Q: The target is a STAS domain-containing protein from Halomonadaceae, possibly just one domain of it: MTTLLSMPQVSLIAQPCALAVQGDLNVNAAAELAAAGVKWLESSRLADVVLDFSGVTKASSAAISVLFEWLRACHSLGIVVTSIALSTPLERLTSLAELDALIGSPNAEA

The starting binder is a nanobody, numbered sequentially along its chain: EVQLVESGGGVVQPGGSLRLSCVASRISYRLLLMAWYRQTPGNQRDWLATILSPSAIAYADSVKGRFTVSRDNAKNTVYLQMNSLRPEDTALYYCRDEQHGYWGQGTLVTVSS

Predicted structure:
């Protein structure tokens, strides 16, 4: 396991076939983590990877943005994403969006 | 224990539209991080789109502007709306649970003049 980036509240860790985030992936860290992960993916020559967000401690749109940047990078590089692990806070964020859709799309208020 | 089932494929003329659907075999299985792929014979599966929420959607450049992924949480269904279809869109279309790596069986789309 290799630490690719260590910031005060969040770390990016490479494992043999996984890219893992641990801590608070806030807006201040998002651009750096996204870029570091993309660089690692580009140089990895992996056929497969797991994107592991199970260590993300807070729900945020920044974390989702980083996830989608890495998904785009993997698809562009021909790397198969075998699974994506989400933390409980991130899963709850998606459940809230589901609830909003059920009650007539109040998410349109934003 | 959970199967993903695609439907809505068929034969359509160039310029036409189709809407594909993806459901889980069990009502209680939540479709969270879902994606659409397609495959032609002899090639790897090509990624098309991924959806997590209405504000968290990504598309492949090849289909951006022509394909739209959406979700109806009341029906626990993910859709792929395909517009302005071209012969090169002919493929077997799959939905995938990206979180767990489950694939559907695929639905065939044929675009022919």
């Amino acid at each position: 396991m290799t630490t690719l980036l260590s910031m005060p509240q969040v770390s990016l860790i490479a494992q043999p076939c996984a890219l893992a985030v641990q801590g608070d992936l806030n807006v201040n860290a998002a651009a750096e983590l996204a870029a570091a992960g993309v660089k690692w993916l580009e140089s990895s020559r992996l056929a497969d990877v797991v994107l592991d967000f199970s260590g993300v401690t807070k729900a945020s749109s920044a974390a989702i943005s980083v996830l989608f940047e890495w998904l785009r990078a993997c698809h562009s590089l021909g790397i198969v994403v075998t699974s994506i692990a989400l933390s409980t806070p991130l899963e709850r964020l998606t459940s809230l969006a589901e609830l909003d859709a059920l009650i007539g799309s109040p998410n349109a208020e934003a | 224990e959970v199967q993903l089932v695609e439907s809505g494929g068929g034969v359509v003329q160039p310029g036409g539209s189709l809407r594909l659907s993806c459901v889980a075999s069990r009502i209680s299985y939540r479709l969270l991080l879902m994606a659409w792929y397609r495959q032609t014979p002899g090639n790897q599966r090509d990624w098309l789109a991924t959806i997590l929420s209405p504000s968290a959607i990504a598309y492949a450049d090849s289909v951006k502007g022509r394909f739209t992924v959406s979700r109806d949480n009341a029906k626990n269904t993910v859709y792929l709306q395909m517009n302005s279809l071209r012969p090169e869109d002919t493929a077997l279309y799959y939905c995938r649970d990206e979180q767990h790596g489950y694939w559907g069986q695929g639905t065939l789309v044929t675009v022919s003049s």

A: Every structure and binding outcome here comes from computation, not from measurement.

Q: The first candidate gives the binder histidine in place of Leu33, leucine in place of Ala56 and aspartate in place of Arg96. Does it lose affinity for the target?

A: Yes, predicted affinity falls sharply, and no reliable pose emerges. In the parent, the best design so far, Leu33 (CDR1) and Ala56 (CDR2) rest on target Phe68, with Leu33 also against target Ile84. Arg96 (CDR3) hydrogen-bonds to the backbone of target Val81 and Thr82. Aspartate cannot donate such bonds, but any of these edits could be responsible.

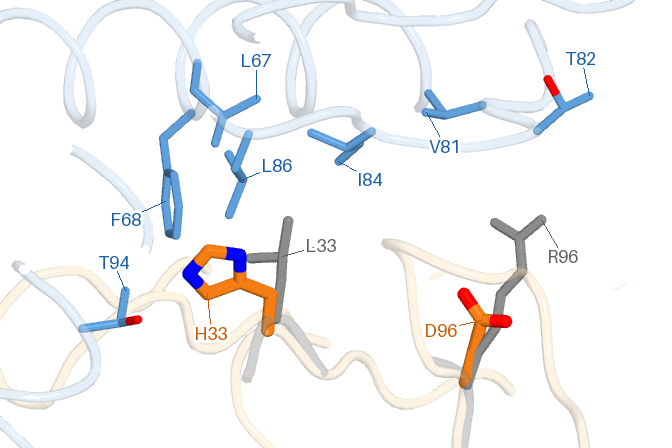
Binder His33 and Asp96, laid onto the parent's pose near target Phe68, Val81, Thr82 and Ile84, with old side chains gray, new ones orange and target residues blue. These views use one predicted model apiece and draw its polar contacts as dashes; the text counts only contacts that most of the models share.

Q: Should lysine in place of Arg30, with arginine in place of Leu31, be considered a gain-of-binding candidate?

A: No, the prediction is neutral, so the parent stays. In CDR1, Arg30 has a hydrogen bond to target Ser95 and a salt bridge to target Glu98, whereas lysine only grazes that serine. Position 31 hardly engages the target either way. Those bonds from Arg30 appear dispensable.

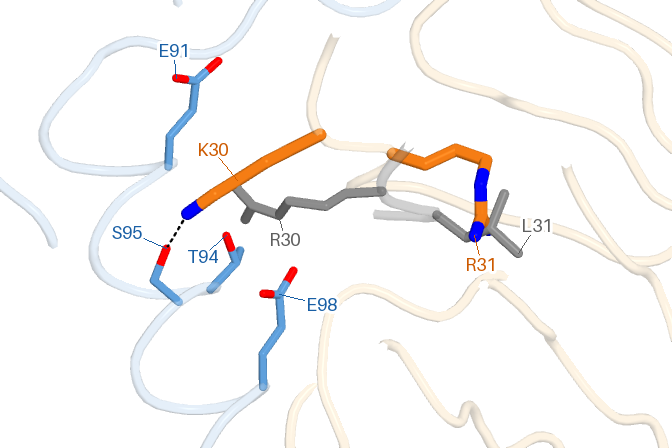
Binder Lys30 and Arg31 with target Glu91, Ser95 and Glu98.

Q: If leucine in place of Ala58 were the only difference from the parent, would binding remain the same?

A: No, it is predicted to increase, and this candidate becomes the parent. Alanine at this CDR2 position reaches only target Phe68, while leucine also meets Arg72, a turn along the same helix. The longer side chain probably buries more of the helix face, even though binder Leu52 leaves the phenylalanine.

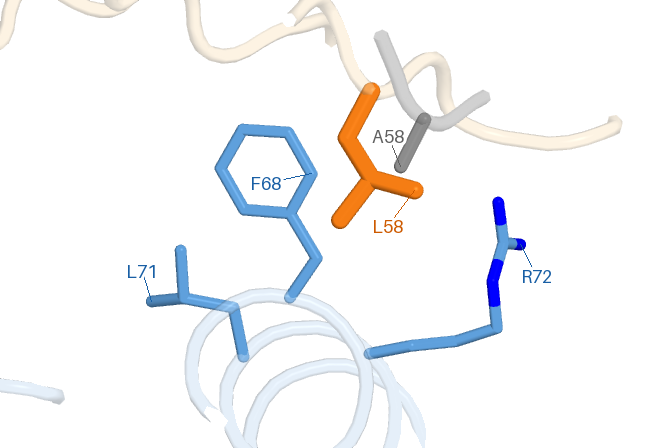
Binder Leu58 with target Phe68, Leu71 and Arg72.

Q: With asparagine in place of Leu32 and threonine in place of Ser53, does the binder hold the target more tightly than the parent does?

A: Yes, modelled binding is tighter, and both edits carry forward. In CDR1, Leu32 merely lies against target Glu91, whereas asparagine hydrogen-bonds to that residue's backbone and to target Thr94. In CDR2, Ser53 skims target Leu99, but threonine, with its extra methyl group, nestles against target Leu93, Thr94 and Ala97. Either edit or both may supply the gain.

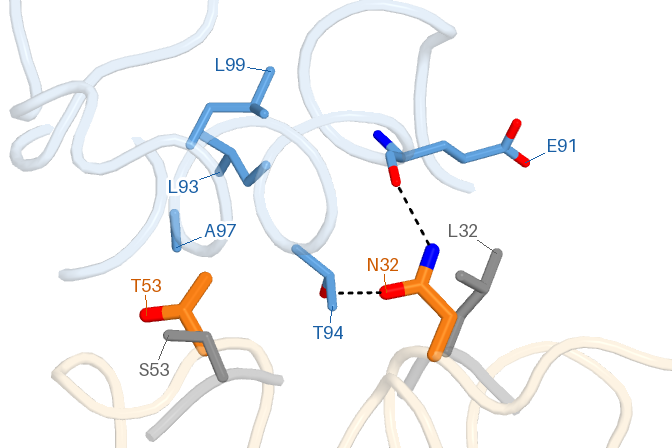
Binder Asn32 and Thr53 with target Glu91, Leu93, Thr94 and Ala97.

Q: Is the candidate with proline in place of Thr53 and phenylalanine in place of Leu58 a stronger binder?

A: No, it is predicted to be far weaker. Proline keeps target Thr94 but gives up Leu93 and Ala97. Phenylalanine keeps target Phe68 and trades Arg72 for Ile64. A stiffened loop or an ill-fitting aromatic ring could explain the drop, and this candidate cannot separate them.

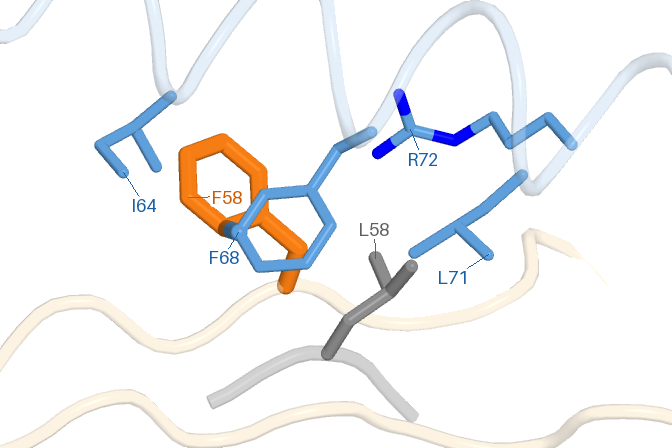
Binder Phe58 with target Ile64, Phe68 and Arg72.

Q: What happens to binding with leucine in place of Ile57?

A: It likely stays put, and the edit is not kept. Both isomers only brush target Phe68 from CDR2, so their shape probably matters little. Binder Thr50 slips off target Leu71 at no evident cost.

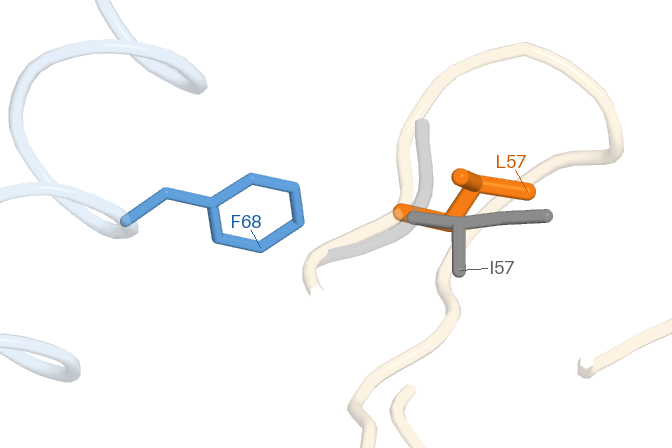
Binder Leu57 with target Phe68.

Q: Does the candidate with isoleucine in place of Leu52 lose affinity?

A: No, predicted affinity is preserved, and the parent stays. In CDR2, Leu52 touches target Ile64 and Leu93, while isoleucine lies along Ile64, Leu67, Phe68 and Leu71. The pose shifts, giving binder Asn32 and Trp47 hydrogen bonds to target Ser95 and His75, respectively. Binder Thr50, Thr53 and Ala56 lose some packing, so gains and losses seem to cancel.

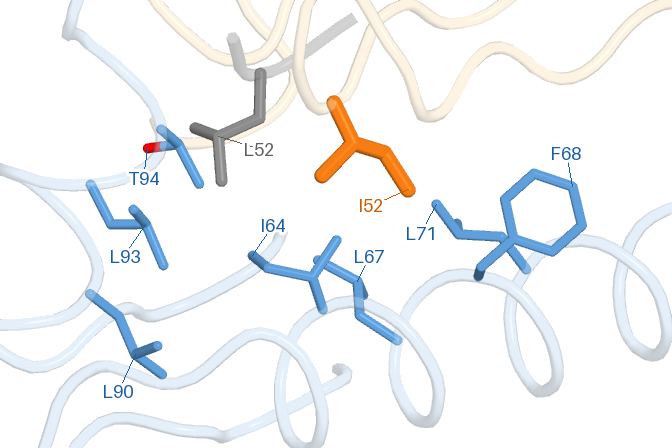
Binder Ile52 with target Ile64, Leu67, Phe68, Leu71 and Leu93.

Q: Should methionine in place of Ile57, with glycine in place of Arg96, count as a gain of binding?

A: No, the computed loss is large, and the pose becomes uncertain. Ile57 is peripheral, whereas glycine removes the side chain that hydrogen-bonds to the backbone of target Val81 and Thr82. That makes the missing arginine the likelier cause, although it is never replaced alone.

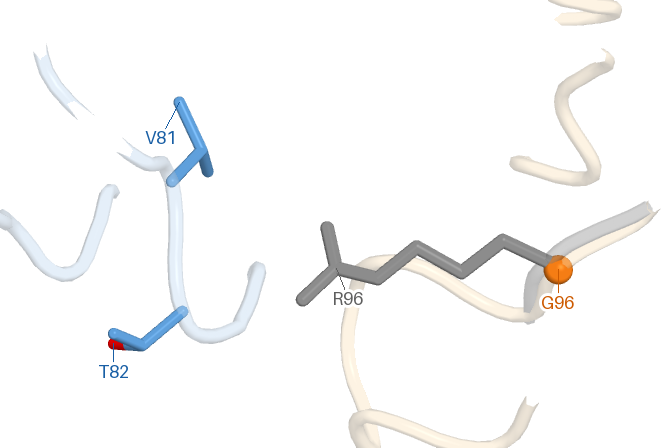
Binder Gly96, laid onto the parent's pose, with target Val81 and Thr82.

Q: If leucine in place of Thr50 were the only edit, would binding remain the same?

A: No, it is expected to decrease greatly. Threonine in this CDR2 position touches target Leu71, and leucine adds Phe68. However, binder Leu52 leaves target Leu93, and binder Gln99 loses its backbone hydrogen bond with target Ile84. The extra bulk may push the surfaces out of register.

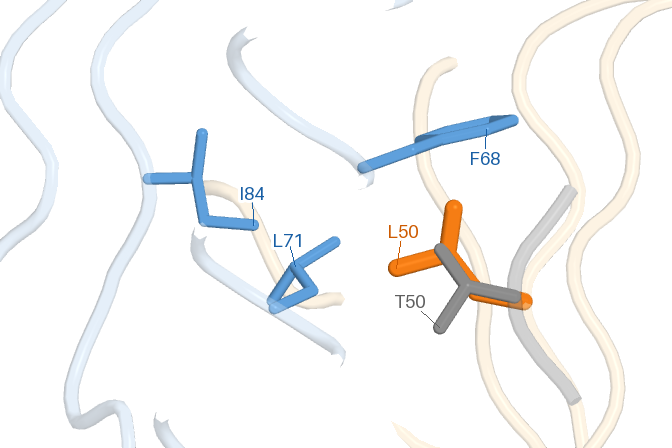
Binder Leu50 with target Phe68, Leu71 and Ile84.

Q: Does the binder attach more tightly with tyrosine in place of Leu52, asparagine in place of Glu98 and arginine in place of Gly101?

A: No, predicted binding is much weaker, with no dependable pose. In the parent, Leu52 sits against target Ile64 and Leu93. In CDR3, Glu98 pairs backbone to backbone with target Ile84, and Gly101 skims target Thr82. Tyrosine may crowd the helices, or the other edits may disturb that pairing.

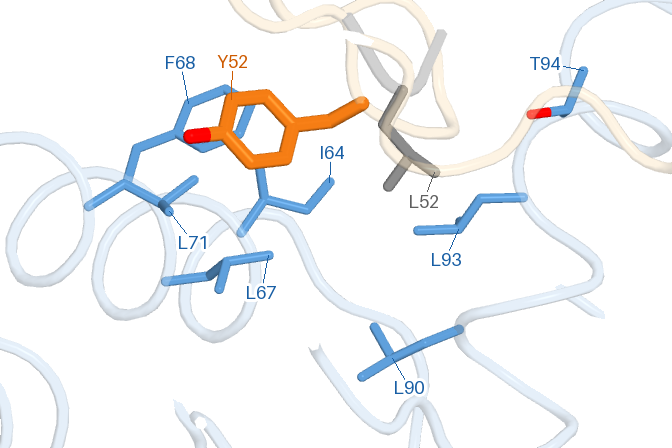
Binder Tyr52, laid onto the parent's pose, with target Ile64, Phe68 and Leu93.

Q: Is the candidate with tryptophan in place of Thr50 a stronger binder?

A: No, it is modelled as far weaker. Tryptophan keeps target Leu71 and adds Arg72, and binder Arg30 gains a salt bridge to target Glu91. Yet binder Leu33 and Leu52 lose packing, and binder Arg96 loses its bond to target Thr82. Like leucine, tryptophan seems too big here, making local contacts at the expense of others.

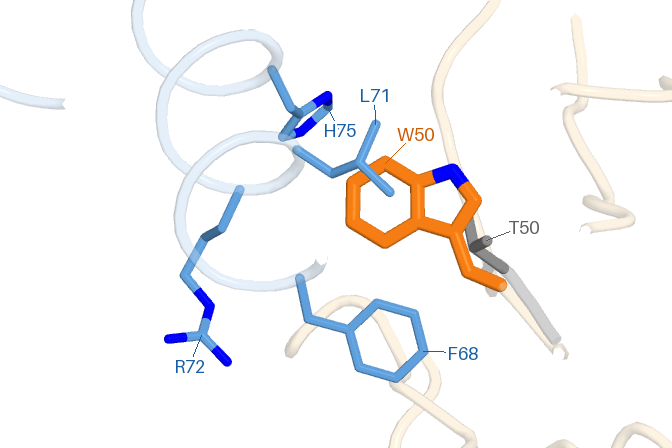
Binder Trp50 with target Phe68, Leu71, Arg72 and His75.

Q: What happens to binding with leucine in place of Ile57 and tyrosine in place of Glu98?

A: It likely goes down. Leu57 still only brushes target Phe68 and is neutral alone, which points to the tyrosine. Tyr98 retains the backbone bond with target Ile84 and adds packing on target Val81 and Ile84, but neighboring binder Gln99 loses its own backbone bond to that isoleucine. The ring may distort the pairing with the target strand.

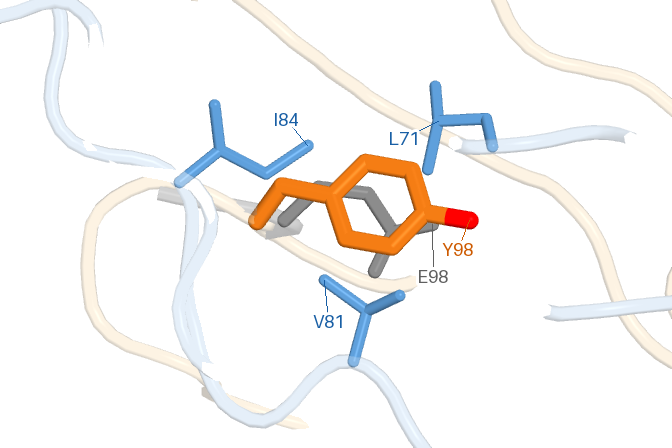
Binder Tyr98 with target Leu71, Val81 and Ile84.

Q: Does the candidate with asparagine in place of Glu98 and isoleucine in place of Gln99 lose affinity?

A: Yes, predicted affinity drops steeply, and no pose can be trusted. Both parent residues form backbone hydrogen bonds with target Ile84, and Gln99 also lies against target Leu86 and hydrogen-bonds to target Glu91. Isoleucine has no polar group for that last bond, though either edit might unsettle CDR3.

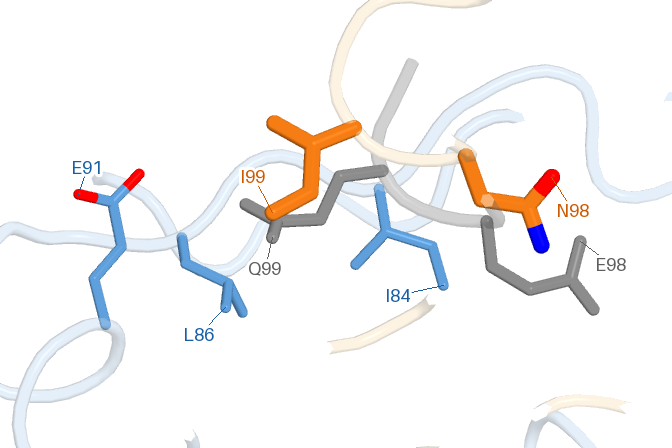
Binder Asn98 and Ile99 with target Ile84, Leu86 and Glu91.

Q: Should tyrosine in place of Leu52, phenylalanine in place of Ala56 and aspartate in place of Gly101 be considered a gain-of-binding combination?

A: No, it is predicted to lose heavily, without a credible pose. The parent's Leu52 and Ala56 both meet target Ile64, and the alanine also meets target Phe68, so aromatic rings may overfill this space. Aspartate also adds charge where glycine grazes target Thr82. No edit can be blamed individually.

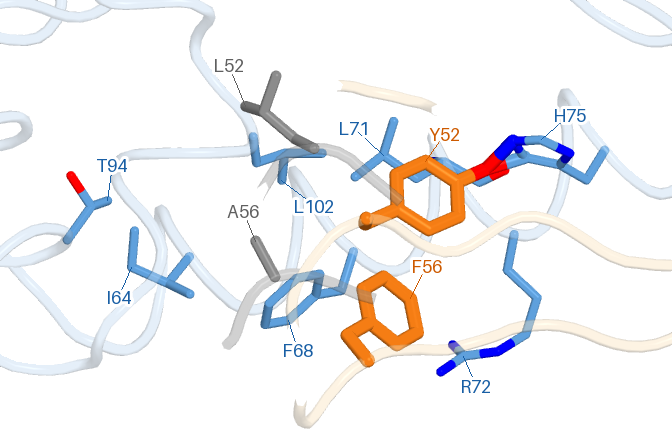
Binder Tyr52 and Phe56, laid onto the parent's pose, with target Ile64, Phe68 and Leu71.

Q: If isoleucine in place of Leu33, isoleucine in place of Leu52 and leucine in place of Ile57 were the only differences from the parent, would binding remain the same?

A: No, it is expected to increase, and this becomes the parent. Ile33 keeps the leucine's contacts with target Ile84 and Leu86 and adds Thr94. Ile52 again lines target Ile64, Leu67, Phe68 and Leu71 as the pose shifts, while Leu57 stays peripheral. The edits at 52 and 57 are each neutral alone, so Ile33 plausibly tips the balance, but it may need its partners.

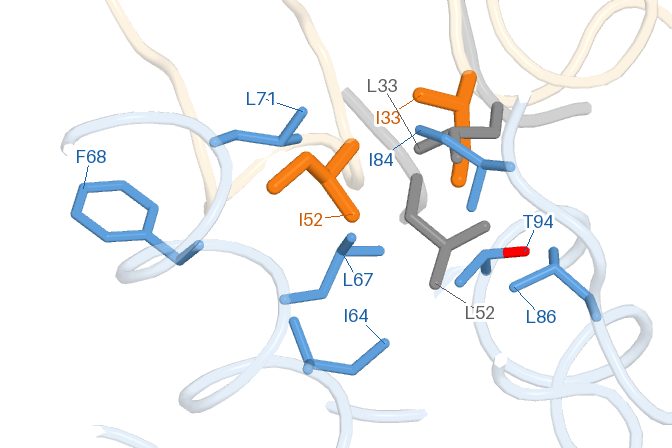
Binder Ile33 and Ile52 with target Ile64, Leu67, Phe68, Leu71, Ile84, Leu86 and Thr94.

Q: With arginine in place of Ser55, does the binder hold on more tightly than the parent?

A: No, computed binding is essentially unchanged, and the edit is dropped. This CDR2 serine makes no lasting contact, and arginine only just reaches target Ile103. The position probably lies too far out to matter.

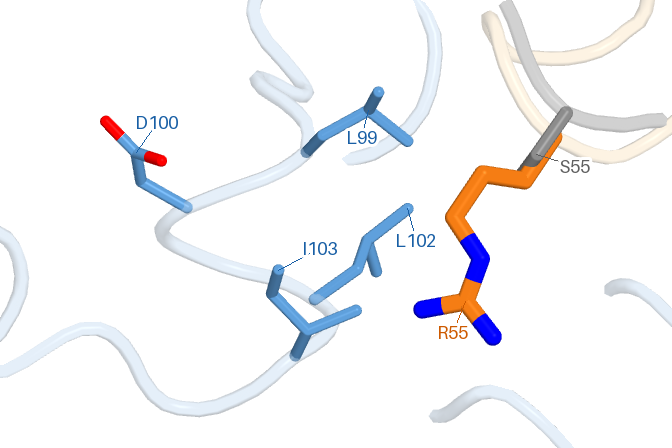
Binder Arg55 with target Leu99, Asp100 and Ile103.

Q: Is the candidate with tyrosine in place of Asn32 a stronger binder?

A: No, it is predicted to be much weaker. Asparagine hydrogen-bonds to target Thr94 and the backbone of target Ser95. Tyrosine rests against target Glu91 and Thr94 but forms neither bond, suggesting that this site prefers a compact polar group to a large ring.

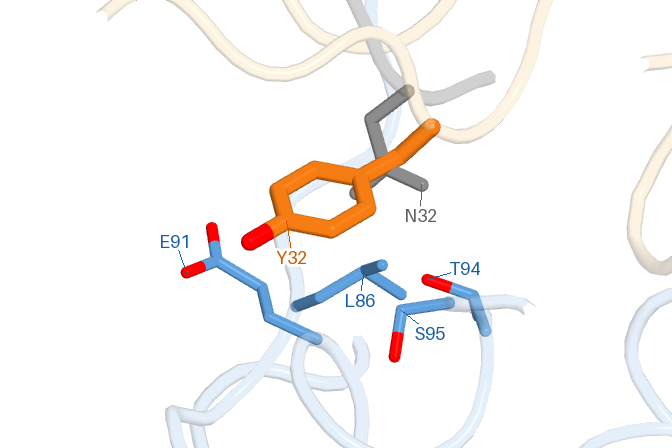
Binder Tyr32 with target Glu91, Thr94 and Ser95.

Q: Which design is best overall?

A: The one carrying Asn32, Ile33, Ile52, Thr53, Leu57 and Leu58. It is predicted to bind far better than the starting nanobody, with a confidently modelled interface: EVQLVESGGGVVQPGGSLRLSCVASRISYRLNIMAWYRQTPGNQRDWLATIITPSALLYADSVKGRFTVSRDNAKNTVYLQMNSLRPEDTALYYCRDEQHGYWGQGTLVTVSS

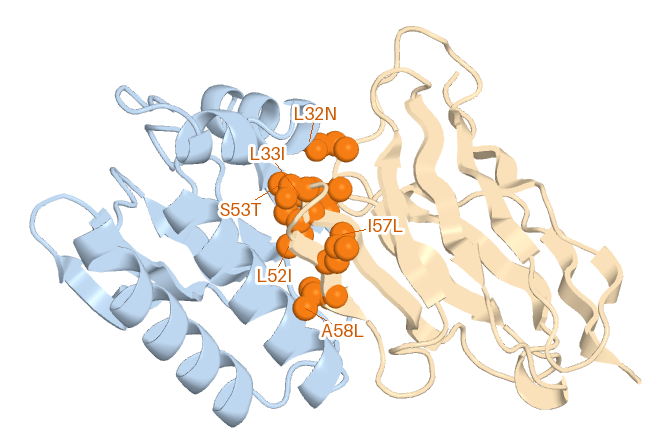
The whole final complex, with the target pale blue, the binder pale orange and side chains that differ from the start as orange spheres.

Q: What does this target want from a binder?

A: The predictions favor medium-sized aliphatic side chains on its hydrophobic surface. Binder Ile52 and Leu58 cover the target helix from Ile64 to Arg72, while binder Ile33 bridges target Ile84, Leu86 and Thr94. Around target Thr94 they favor compact polar residues, with binder Asn32 hydrogen-bonding and Thr53 packing.

They also favor keeping binder Arg96 bonded to the backbone of target Val81 and Thr82, and binder Glu98 and Gln99 paired with target Ile84. The binder's framework contributes hydrogen bonds too, from Trp47 to target His75 and from Arg71 and Asn73 to the backbone of target Thr94 and Ser95.

Binder positions 30, 31, 55 and 57 tolerate some change. The predictions argue against bulk at binder position 50, tyrosine at 32 and edits that disturb the CDR3 pairing. Aromatic rings at 52, 56, 58 and 98 also fare poorly, though only alongside other edits.